User: My antibody Fv covers a surface of the cobalamin biosynthesis protein CobE where helices, loops and a strand bring charged and nonpolar side chains together.

Target: MTEISTAPTLVVGLGCQRGCPVSTLRALLDQALQAHQIELREIKALASIDLKREEPGLIELAEQLALPLMYFSSEQLAGYQPQLTHHSDIAFERTGCYGVAESAALALAEQLTQAPAKLLISRQKYAQATLALACAA

Starting Fv: VH: EVQLVQSGAEVKKPGSSVKVSCKASGYAVLRYMLHWVRQAPGQGLEWIGEIMLYFGITKYNQKFKDRATLTVDKSTSTAYMELSSLRSEDTAVYYCARPRGIGSPSKLDVWGQGTLVTVSS VL: DIQMTQSPSSVSASVGDRVTITCKASQSVDDYLAWYQQKPGKSPKLLIYKFYGLQSGVPSRFSDSGSGTDFTLTISSLQPEDFATYFCQQYYSSPYTFGGGTKVEIK

Backbone model:
Amino acid sequence: MTEISTAPTLVVGLGCQRGCPVSTLRALLDQALQAHQIELREIKALASIDLKREEPGLIELAEQLALPLMYFSSEQLAGYQPQLTHHSDIAFERTGCYGVAESAALALAEQLTQAPAKLLISRQKYAQATLALACAA
Amino acid sequence: EVQLVQSGAEVKKPGSSVKVSCKASGYAVLRYMLHWVRQAPGQGLEWIGEIMLYFGITKYNQKFKDRATLTVDKSTSTAYMELSSLRSEDTAVYYCARPRGIGSPSKLDVWGQGTLVTVSS
Amino acid sequence: DIQMTQSPSSVSASVGDRVTITCKASQSVDDYLAWYQQKPGKSPKLLIYKFYGLQSGVPSRFSDSGSGTDFTLTISSLQPEDFATYFCQQYYSSPYTFGGGTKVEIK
């Protein structure tokens, strides 16, 4: 018999400007989860773009939460452009991706489940940080 | 206080397979990426692949994709690297290694002690 | 795959000498390059990388320079414990490739 999970897989995608503090990222995460009545323990992983792989804030957030953090190339994220709810010309100029947070969330949710993902929290922005949340069954 | 402890040395015949284990310990150890790297005698280091321990997601150096298999037993926090169709040029010390932090990129800060695999007839 | 060409393959030097090791990437790896030290019979040890400056516990005699395709590791005053083989590694894109190594031997 196959075991059946009743809970969807929830993944947070993150974008940030250079030097974004962990406190900004954490505040945005906590606010977004609270506003949507999602508990932190429901989150399975974090995702971002590989251009941000050395950002101390992202690294520290993953460590604080003890959550896996996966990075995707701009090429990998480009395929999610049609699913984006927000397009940032500034993000594209800096990264080659119009929506890092949304694209990374969708990409990781699909990678973890091998099923189509959708956004539960469209892009949220706070200071230097952006966030989205995706789910897949 | 993170440790990676590998299985002991092995002697194998050409055409056979070897399965090297790497037991990880420490806080949140399953949240890390684990990498496999080998070093032939007197030669440099060669990246075989990586596994995201929590989900079992793998990525391989294309050179090894058809012969290498990375797995994890989450109940024992033990990762495995299996290499099939062994040849004499596969004689090497095989290492598991990981980045310092869960979110850190692929700078390999913590290394296992290495497992010598000797392939001879 | 990004090829890392490291030179020299070996160097004999005396305690106190300045040793320079170079690493050339076949395409830009930006600043995503790390250096490792490996002593005989031991596992490699992550030594130095660009981000966050020098790592805790790395002696100040070690320094790195370069970006893009050309990188240099310098040991300003060689010590007996620096007898080892040194490798560069790009971590820009997989497969994460290493240089062929430079064996530093004390005369």

How do they meet?

Advisor: The heavy chain covers the target's Ala66, Pro68, Met70 and Leu112, while heavy CDR3 and the light chain surround its Arg53 and Glu54. All structures and binding changes here are computed, not measured. Numbering is sequential along each chain, and antibody residues are marked heavy or light. Each mutant is built on and compared with the reference, the best design so far.

User: Does heavy p.Tyr27Leu/light p.Tyr52Arg tend to improve or spoil binding?

Advisor: It tends to spoil predicted binding. Heavy Leu27 loses the tyrosine's contact with target Ala66. Light Tyr52 hydrogen-bonds to the target's Glu54 backbone and rests against its Pro56, whereas arginine only grazes its Ile59.

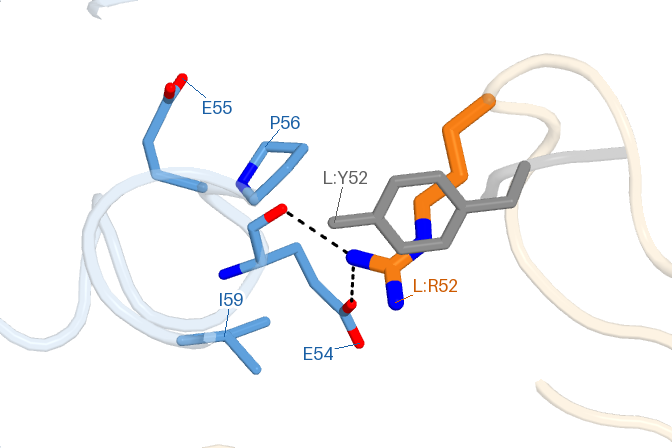
Light p.Tyr52Arg, old side chain gray and new orange, with target Glu54, Pro56 and Ile59 in blue. Only one of the repeated predictions is pictured each time, with dashes for its possible hydrogen bonds; the description keeps to bonds found in a majority of the models.

User: Classify heavy p.Ile102Pro/p.Lys107Gly as affinity-enhancing, affinity-reducing or neutral.

Advisor: Strongly affinity-reducing in the prediction, with no reliable bound arrangement. Heavy Ile102 has a backbone hydrogen bond to target Glu63, which proline, lacking an amide hydrogen, probably cannot keep. Glycine cannot replace heavy Lys107's salt bridge to target Glu54.

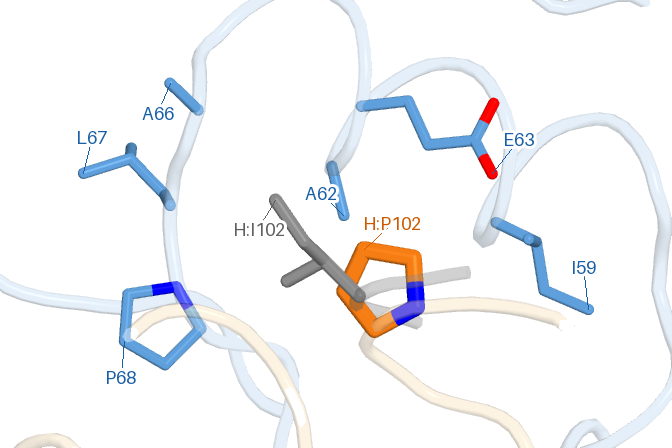
Heavy p.Ile102Pro beside target Glu63 and Ala66.

User: Briefly, how does heavy p.Gly103Ala/p.Pro105Ala change binding?

Advisor: It sharply erodes predicted binding. Heavy Gly103 hydrogen-bonds through its backbone to target Tyr71, and heavy Pro105 lies against target Arg53 and Glu54. The mutant's placement is uncertain, perhaps because alanines favor a different loop shape.

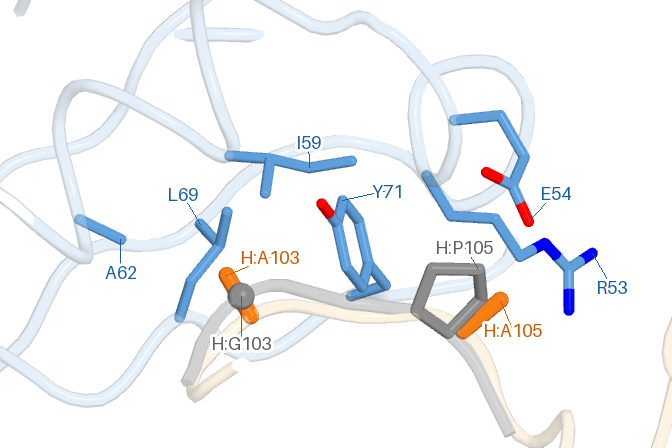
Heavy p.Gly103Ala/p.Pro105Ala with target Arg53, Glu54 and Tyr71.

User: Characterise the outcome of heavy p.Gly103Val/light p.Tyr92Leu.

Advisor: Greatly impaired binding is predicted. The original backbones bond to target Tyr71 and Arg53, respectively. Branched valine may crowd the heavy loop, but the modelled complex is too uncertain to show new contacts.

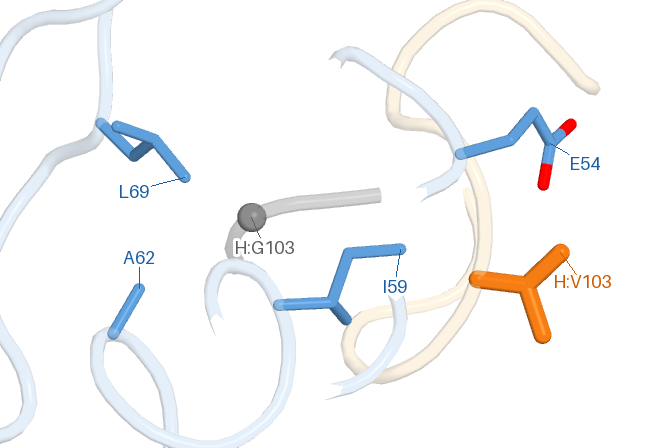
Heavy p.Gly103Val laid onto the reference pose, near target Ile59, Ala62 and Leu69.

User: Does heavy p.Phe55Trp/p.Gly103Met improve or spoil binding?

Advisor: It is expected to spoil it badly. Heavy Phe55 sits against target Lys44 and Leu112, and heavy Gly103 bonds to target Tyr71. Both replacements add bulk that may not fit, and no dependable pose emerges.

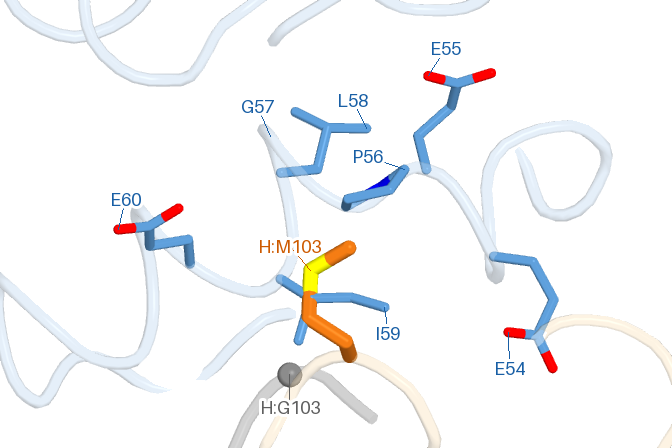
Heavy p.Gly103Met laid onto the reference pose, near target Glu54, Pro56 and Ile59.

User: How would you classify heavy p.Phe55Glu/p.Ile57Gln?

Advisor: As strongly affinity-reducing, by prediction. Nonpolar side chains touching target Lys44, Leu112 and Gln111 become charged or polar. That plausibly costs hydrophobic packing, although the mutant cannot be placed with confidence.

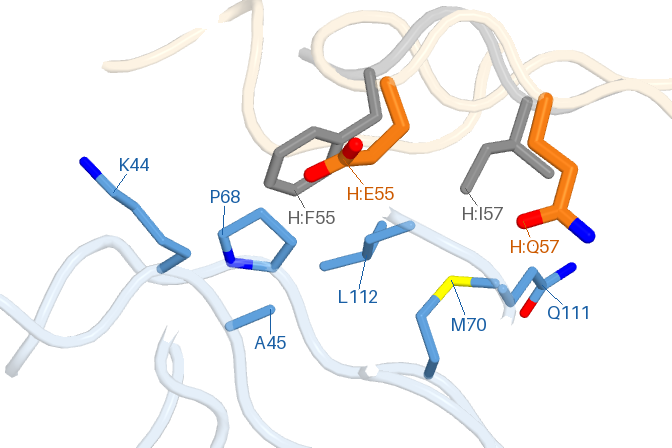
Heavy p.Phe55Glu/p.Ile57Gln laid onto the reference pose, with target Lys44, Gln111 and Leu112.

User: What does heavy p.Arg31Lys/light p.Leu54Arg do to binding?

Advisor: It boosts predicted binding, and this mutant becomes the reference. Heavy Lys31 keeps arginine's hydrogen bond to the target's Ala66 backbone and its contact with target Pro68, but no longer packs against that alanine. Light position 54 has no lasting target contact before or after, though nearby light Tyr52 gains packing against target Glu54. These contacts do not clearly explain the gain, and neither replacement can be credited alone.

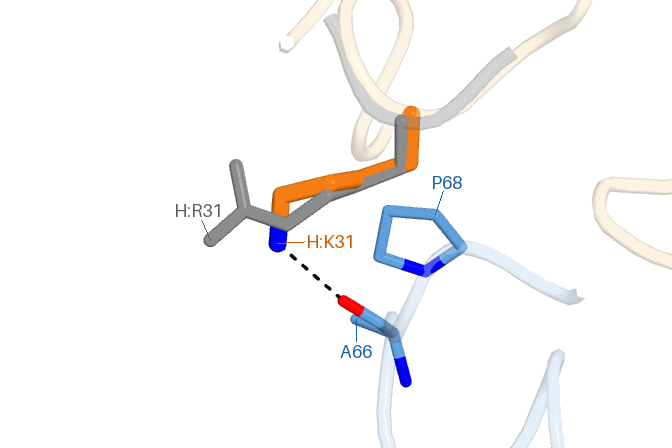
Heavy p.Arg31Lys with target Ala66 and Pro68.

User: What is the outcome of heavy p.Met33Tyr/light p.Tyr91Gln?

Advisor: Severely impaired predicted binding, without a trustworthy pose. Heavy Met33 only brushes target Met70 in this reference, while light Tyr91 hydrogen-bonds to target Glu54 and, through its backbone, target Arg53. Glutamine may fall short of the tyrosine's reach, or the new heavy-chain ring may crowd its neighbors.

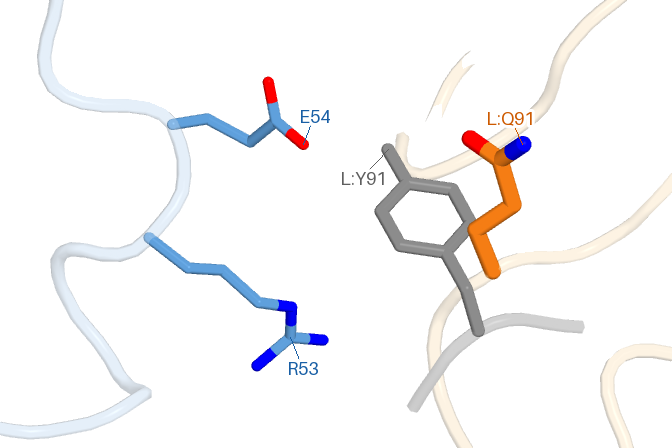
Light p.Tyr91Gln with target Arg53 and Glu54.

User: Does heavy p.Phe55His/light p.Tyr92Phe help or spoil binding?

Advisor: It spoils modelled binding considerably. Heavy His55 gains a hydrogen bond to the target's Lys44 backbone and still touches its Leu112, as heavy Ile57 now does, but loses phenylalanine's packing against target Ala45 and Pro68. Light Phe92 retains the backbone bond to target Arg53. The new polar bond may not repay the lost nonpolar contact, though the missing light-chain hydroxyl could also matter.

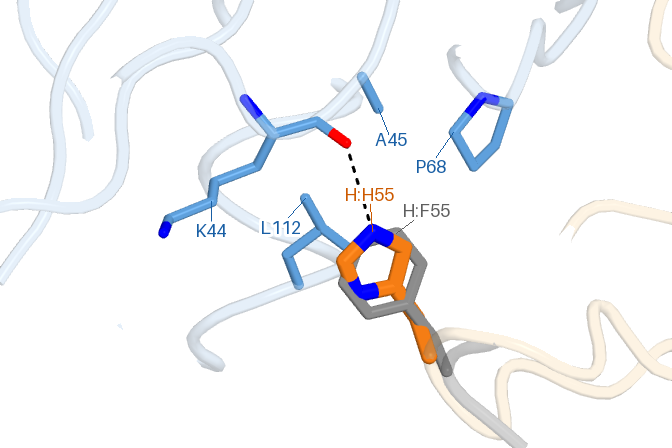
Heavy p.Phe55His among target Lys44, Ala45, Pro68 and Leu112.

User: Classify heavy p.Ala28Met/light p.Phe51Lys.

Advisor: Predicted to be strongly affinity-reducing. Heavy Ala28 scarcely reaches target Ala66, and light Phe51 leans on target Glu54. Lysine might seem suited to that glutamate, but it gives up the ring's flat surface. With no settled pose, the cause stays open.

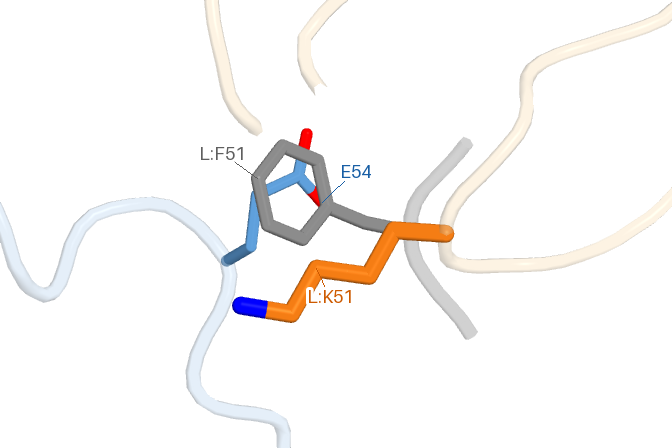
Light p.Phe51Lys beside target Glu54.

User: How does heavy p.Met33Pro/light p.Tyr52Asp change binding?

Advisor: It greatly erodes computed binding, leaving the complex unresolved. In this reference, light Tyr52 contacts the target's Glu54 and Pro56 and hydrogen-bonds to its Glu55. Aspartate may be repelled by those acids, while proline may distort the heavy backbone near target Met70.

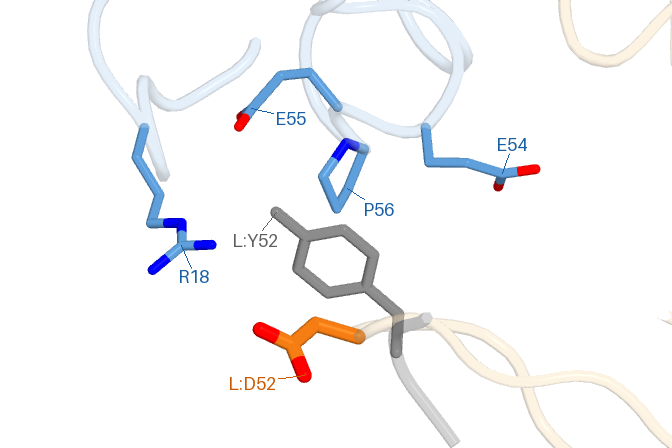
Light p.Tyr52Asp with target Glu54, Glu55 and Pro56.

User: Characterise heavy p.Ser104Trp/light p.Tyr52His.

Advisor: Markedly impaired binding is expected, and the new contacts are uncertain. Heavy Ser104 just skims target Ile59, but that need not mean there is room for tryptophan. Histidine may also lack light Tyr52's reach toward target Glu55 and Pro56.

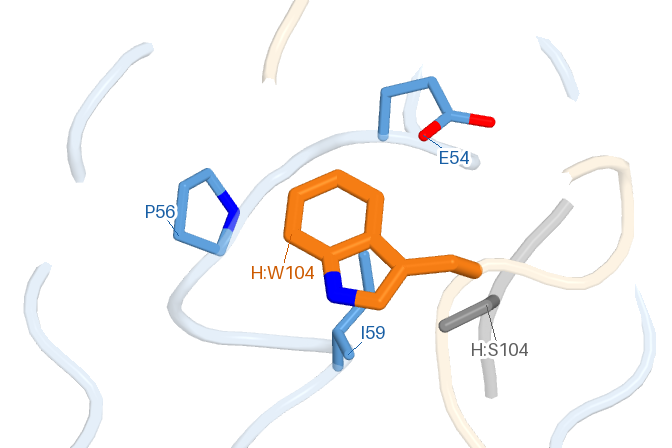
Heavy p.Ser104Trp near target Glu54, Pro56 and Ile59.

User: Would heavy p.Gly103Val/p.Ser104Tyr improve or spoil binding?

Advisor: It is predicted to spoil it severely, with no convincing placement. Two small residues near target Tyr71 and Ile59 become bulky, which may keep the loop from approaching closely enough for its backbone hydrogen bond.

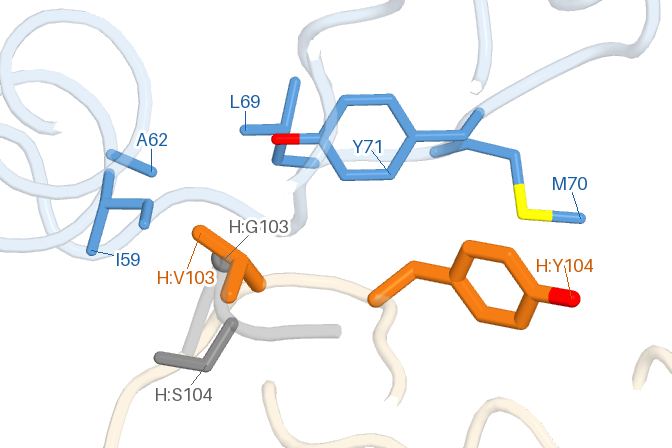
Heavy p.Gly103Val/p.Ser104Tyr with target Ile59, Leu69 and Tyr71.

User: Is heavy p.Gly101Lys/p.Lys107Arg affinity-enhancing, affinity-reducing or neutral?

Advisor: Affinity-enhancing in the prediction, so both replacements join the reference. Heavy Gly101 hardly meets target Glu63, whereas lysine lies along the target's Ile59 and Glu63 and forms a salt bridge with its Glu60. A long hydrocarbon stem with a positive tip seems well suited to this acidic helix. Heavy Arg107 preserves the salt bridge to target Glu54, though light Tyr52 stops packing against that residue. The lysine's contacts are a plausible cause, but arginine may contribute too.

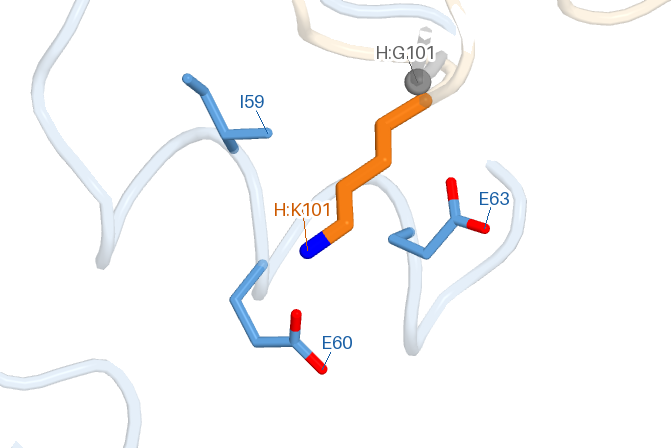
Heavy p.Gly101Lys with target Ile59, Glu60 and Glu63.

User: Explain how heavy p.Ile57Leu/p.Arg107Ser changes binding.

Advisor: It erodes predicted binding substantially. Heavy Leu57 still touches target Gln111, but heavy Ser107 loses the salt bridge to target Glu54. Heavy Lys101's bridge to target Glu60 also disappears, as does packing by heavy Met33 on target Met70. Heavy Pro105 shifts from target Glu54 to target Tyr71, and light Tyr49 gains a hydrogen bond to that glutamate, apparently too little compensation.

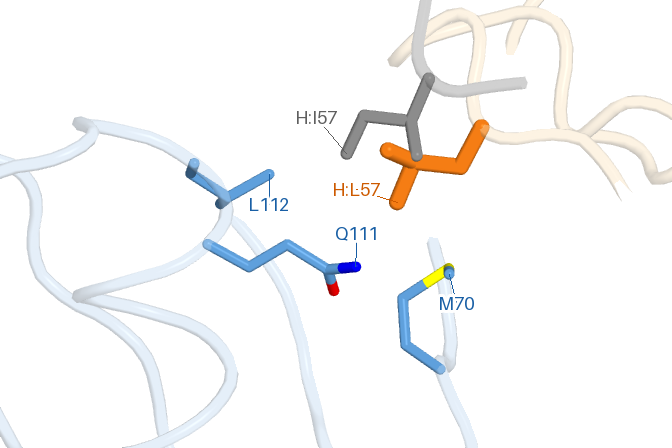
Heavy p.Ile57Leu near target Met70, Gln111 and Leu112.

User: Describe the outcome of heavy p.Phe55Val/light p.Tyr91Lys.

Advisor: Greatly impaired binding, as modelled. Heavy Val55 keeps the target's Leu112 but loses its Lys44, Ala45 and Pro68. Light Lys91 forfeits tyrosine's hydrogen bonds and merely grazes target Arg53, and heavy Arg107 loses its salt bridge. New packing elsewhere, including heavy Tyr54 against target Lys44, does not appear to offset this.

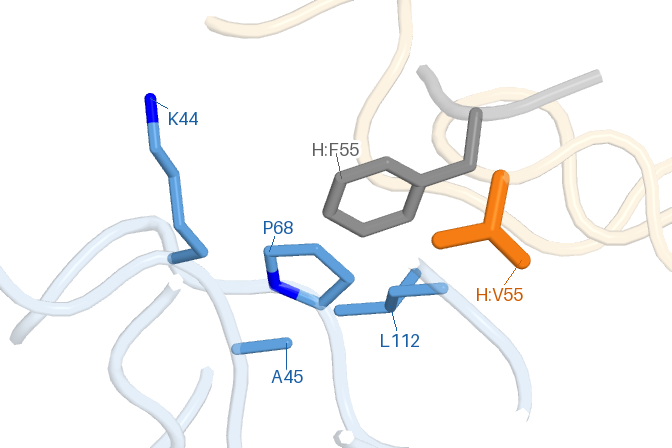
Heavy p.Phe55Val with target Lys44, Ala45, Pro68 and Leu112.

User: Does light p.Phe51Met/p.Tyr52Pro tend to improve or spoil binding?

Advisor: It tends to spoil predicted binding. Light Met51 maintains contact with target Glu54, but light Pro52 loses the tyrosine's packing against target Pro56. Heavy Tyr27 also leaves target Ala66, suggesting a wider shift.

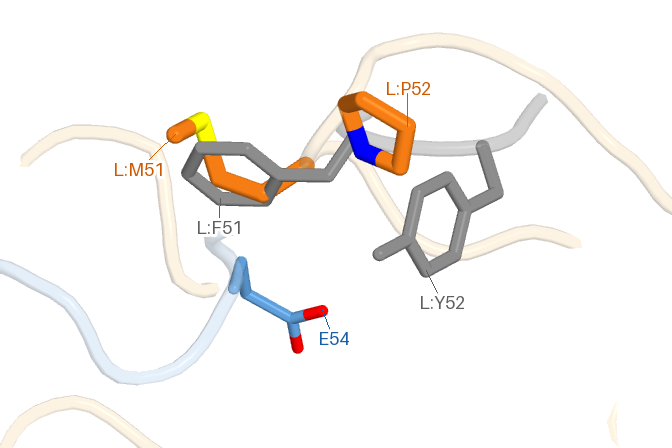
Light p.Phe51Met/p.Tyr52Pro beside target Glu54, with the old binder laid onto the new pose.

User: Which design is best overall?

Advisor: The one carrying heavy p.Arg31Lys/p.Gly101Lys/p.Lys107Arg and light p.Leu54Arg. It is predicted to bind far better than the start, with a confidently modelled interface.

Final Fv: VH: EVQLVQSGAEVKKPGSSVKVSCKASGYAVLKYMLHWVRQAPGQGLEWIGEIMLYFGITKYNQKFKDRATLTVDKSTSTAYMELSSLRSEDTAVYYCARPRKIGSPSRLDVWGQGTLVTVSS VL: DIQMTQSPSSVSASVGDRVTITCKASQSVDDYLAWYQQKPGKSPKLLIYKFYGRQSGVPSRFSDSGSGTDFTLTISSLQPEDFATYFCQQYYSSPYTFGGGTKVEIK

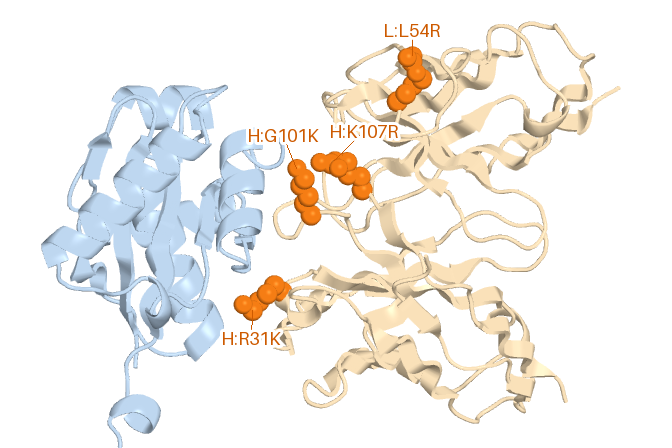
The final complex, target pale blue and binder pale orange, with side chains that differ from the start as orange spheres.

User: What does this target want from a binder?

Advisor: The predictions favor long, positive side chains facing its acids: lysine at heavy 101 for target Glu60, and arginine or lysine at heavy 107 for target Glu54. They favor aromatic rings at light 32, 51, 52 and 91 around the target's Arg53, Glu54 and Pro56. Around target Pro68, Met70 and Leu112, they favor nonpolar packing from heavy Phe55, Met33 and Met52, with heavy Lys31 bonding to the target's Ala66 backbone. Heavy Ile102, heavy Gly103 and light Tyr92 add backbone hydrogen bonds.

Because the replacements come in pairs, each position's preference is an inference. Still, the predictions argue against enlarging heavy Gly103 or Ser104, removing the charge at heavy 107, replacing heavy Phe55 or light Tyr52 and Tyr91, and introducing proline at contact positions.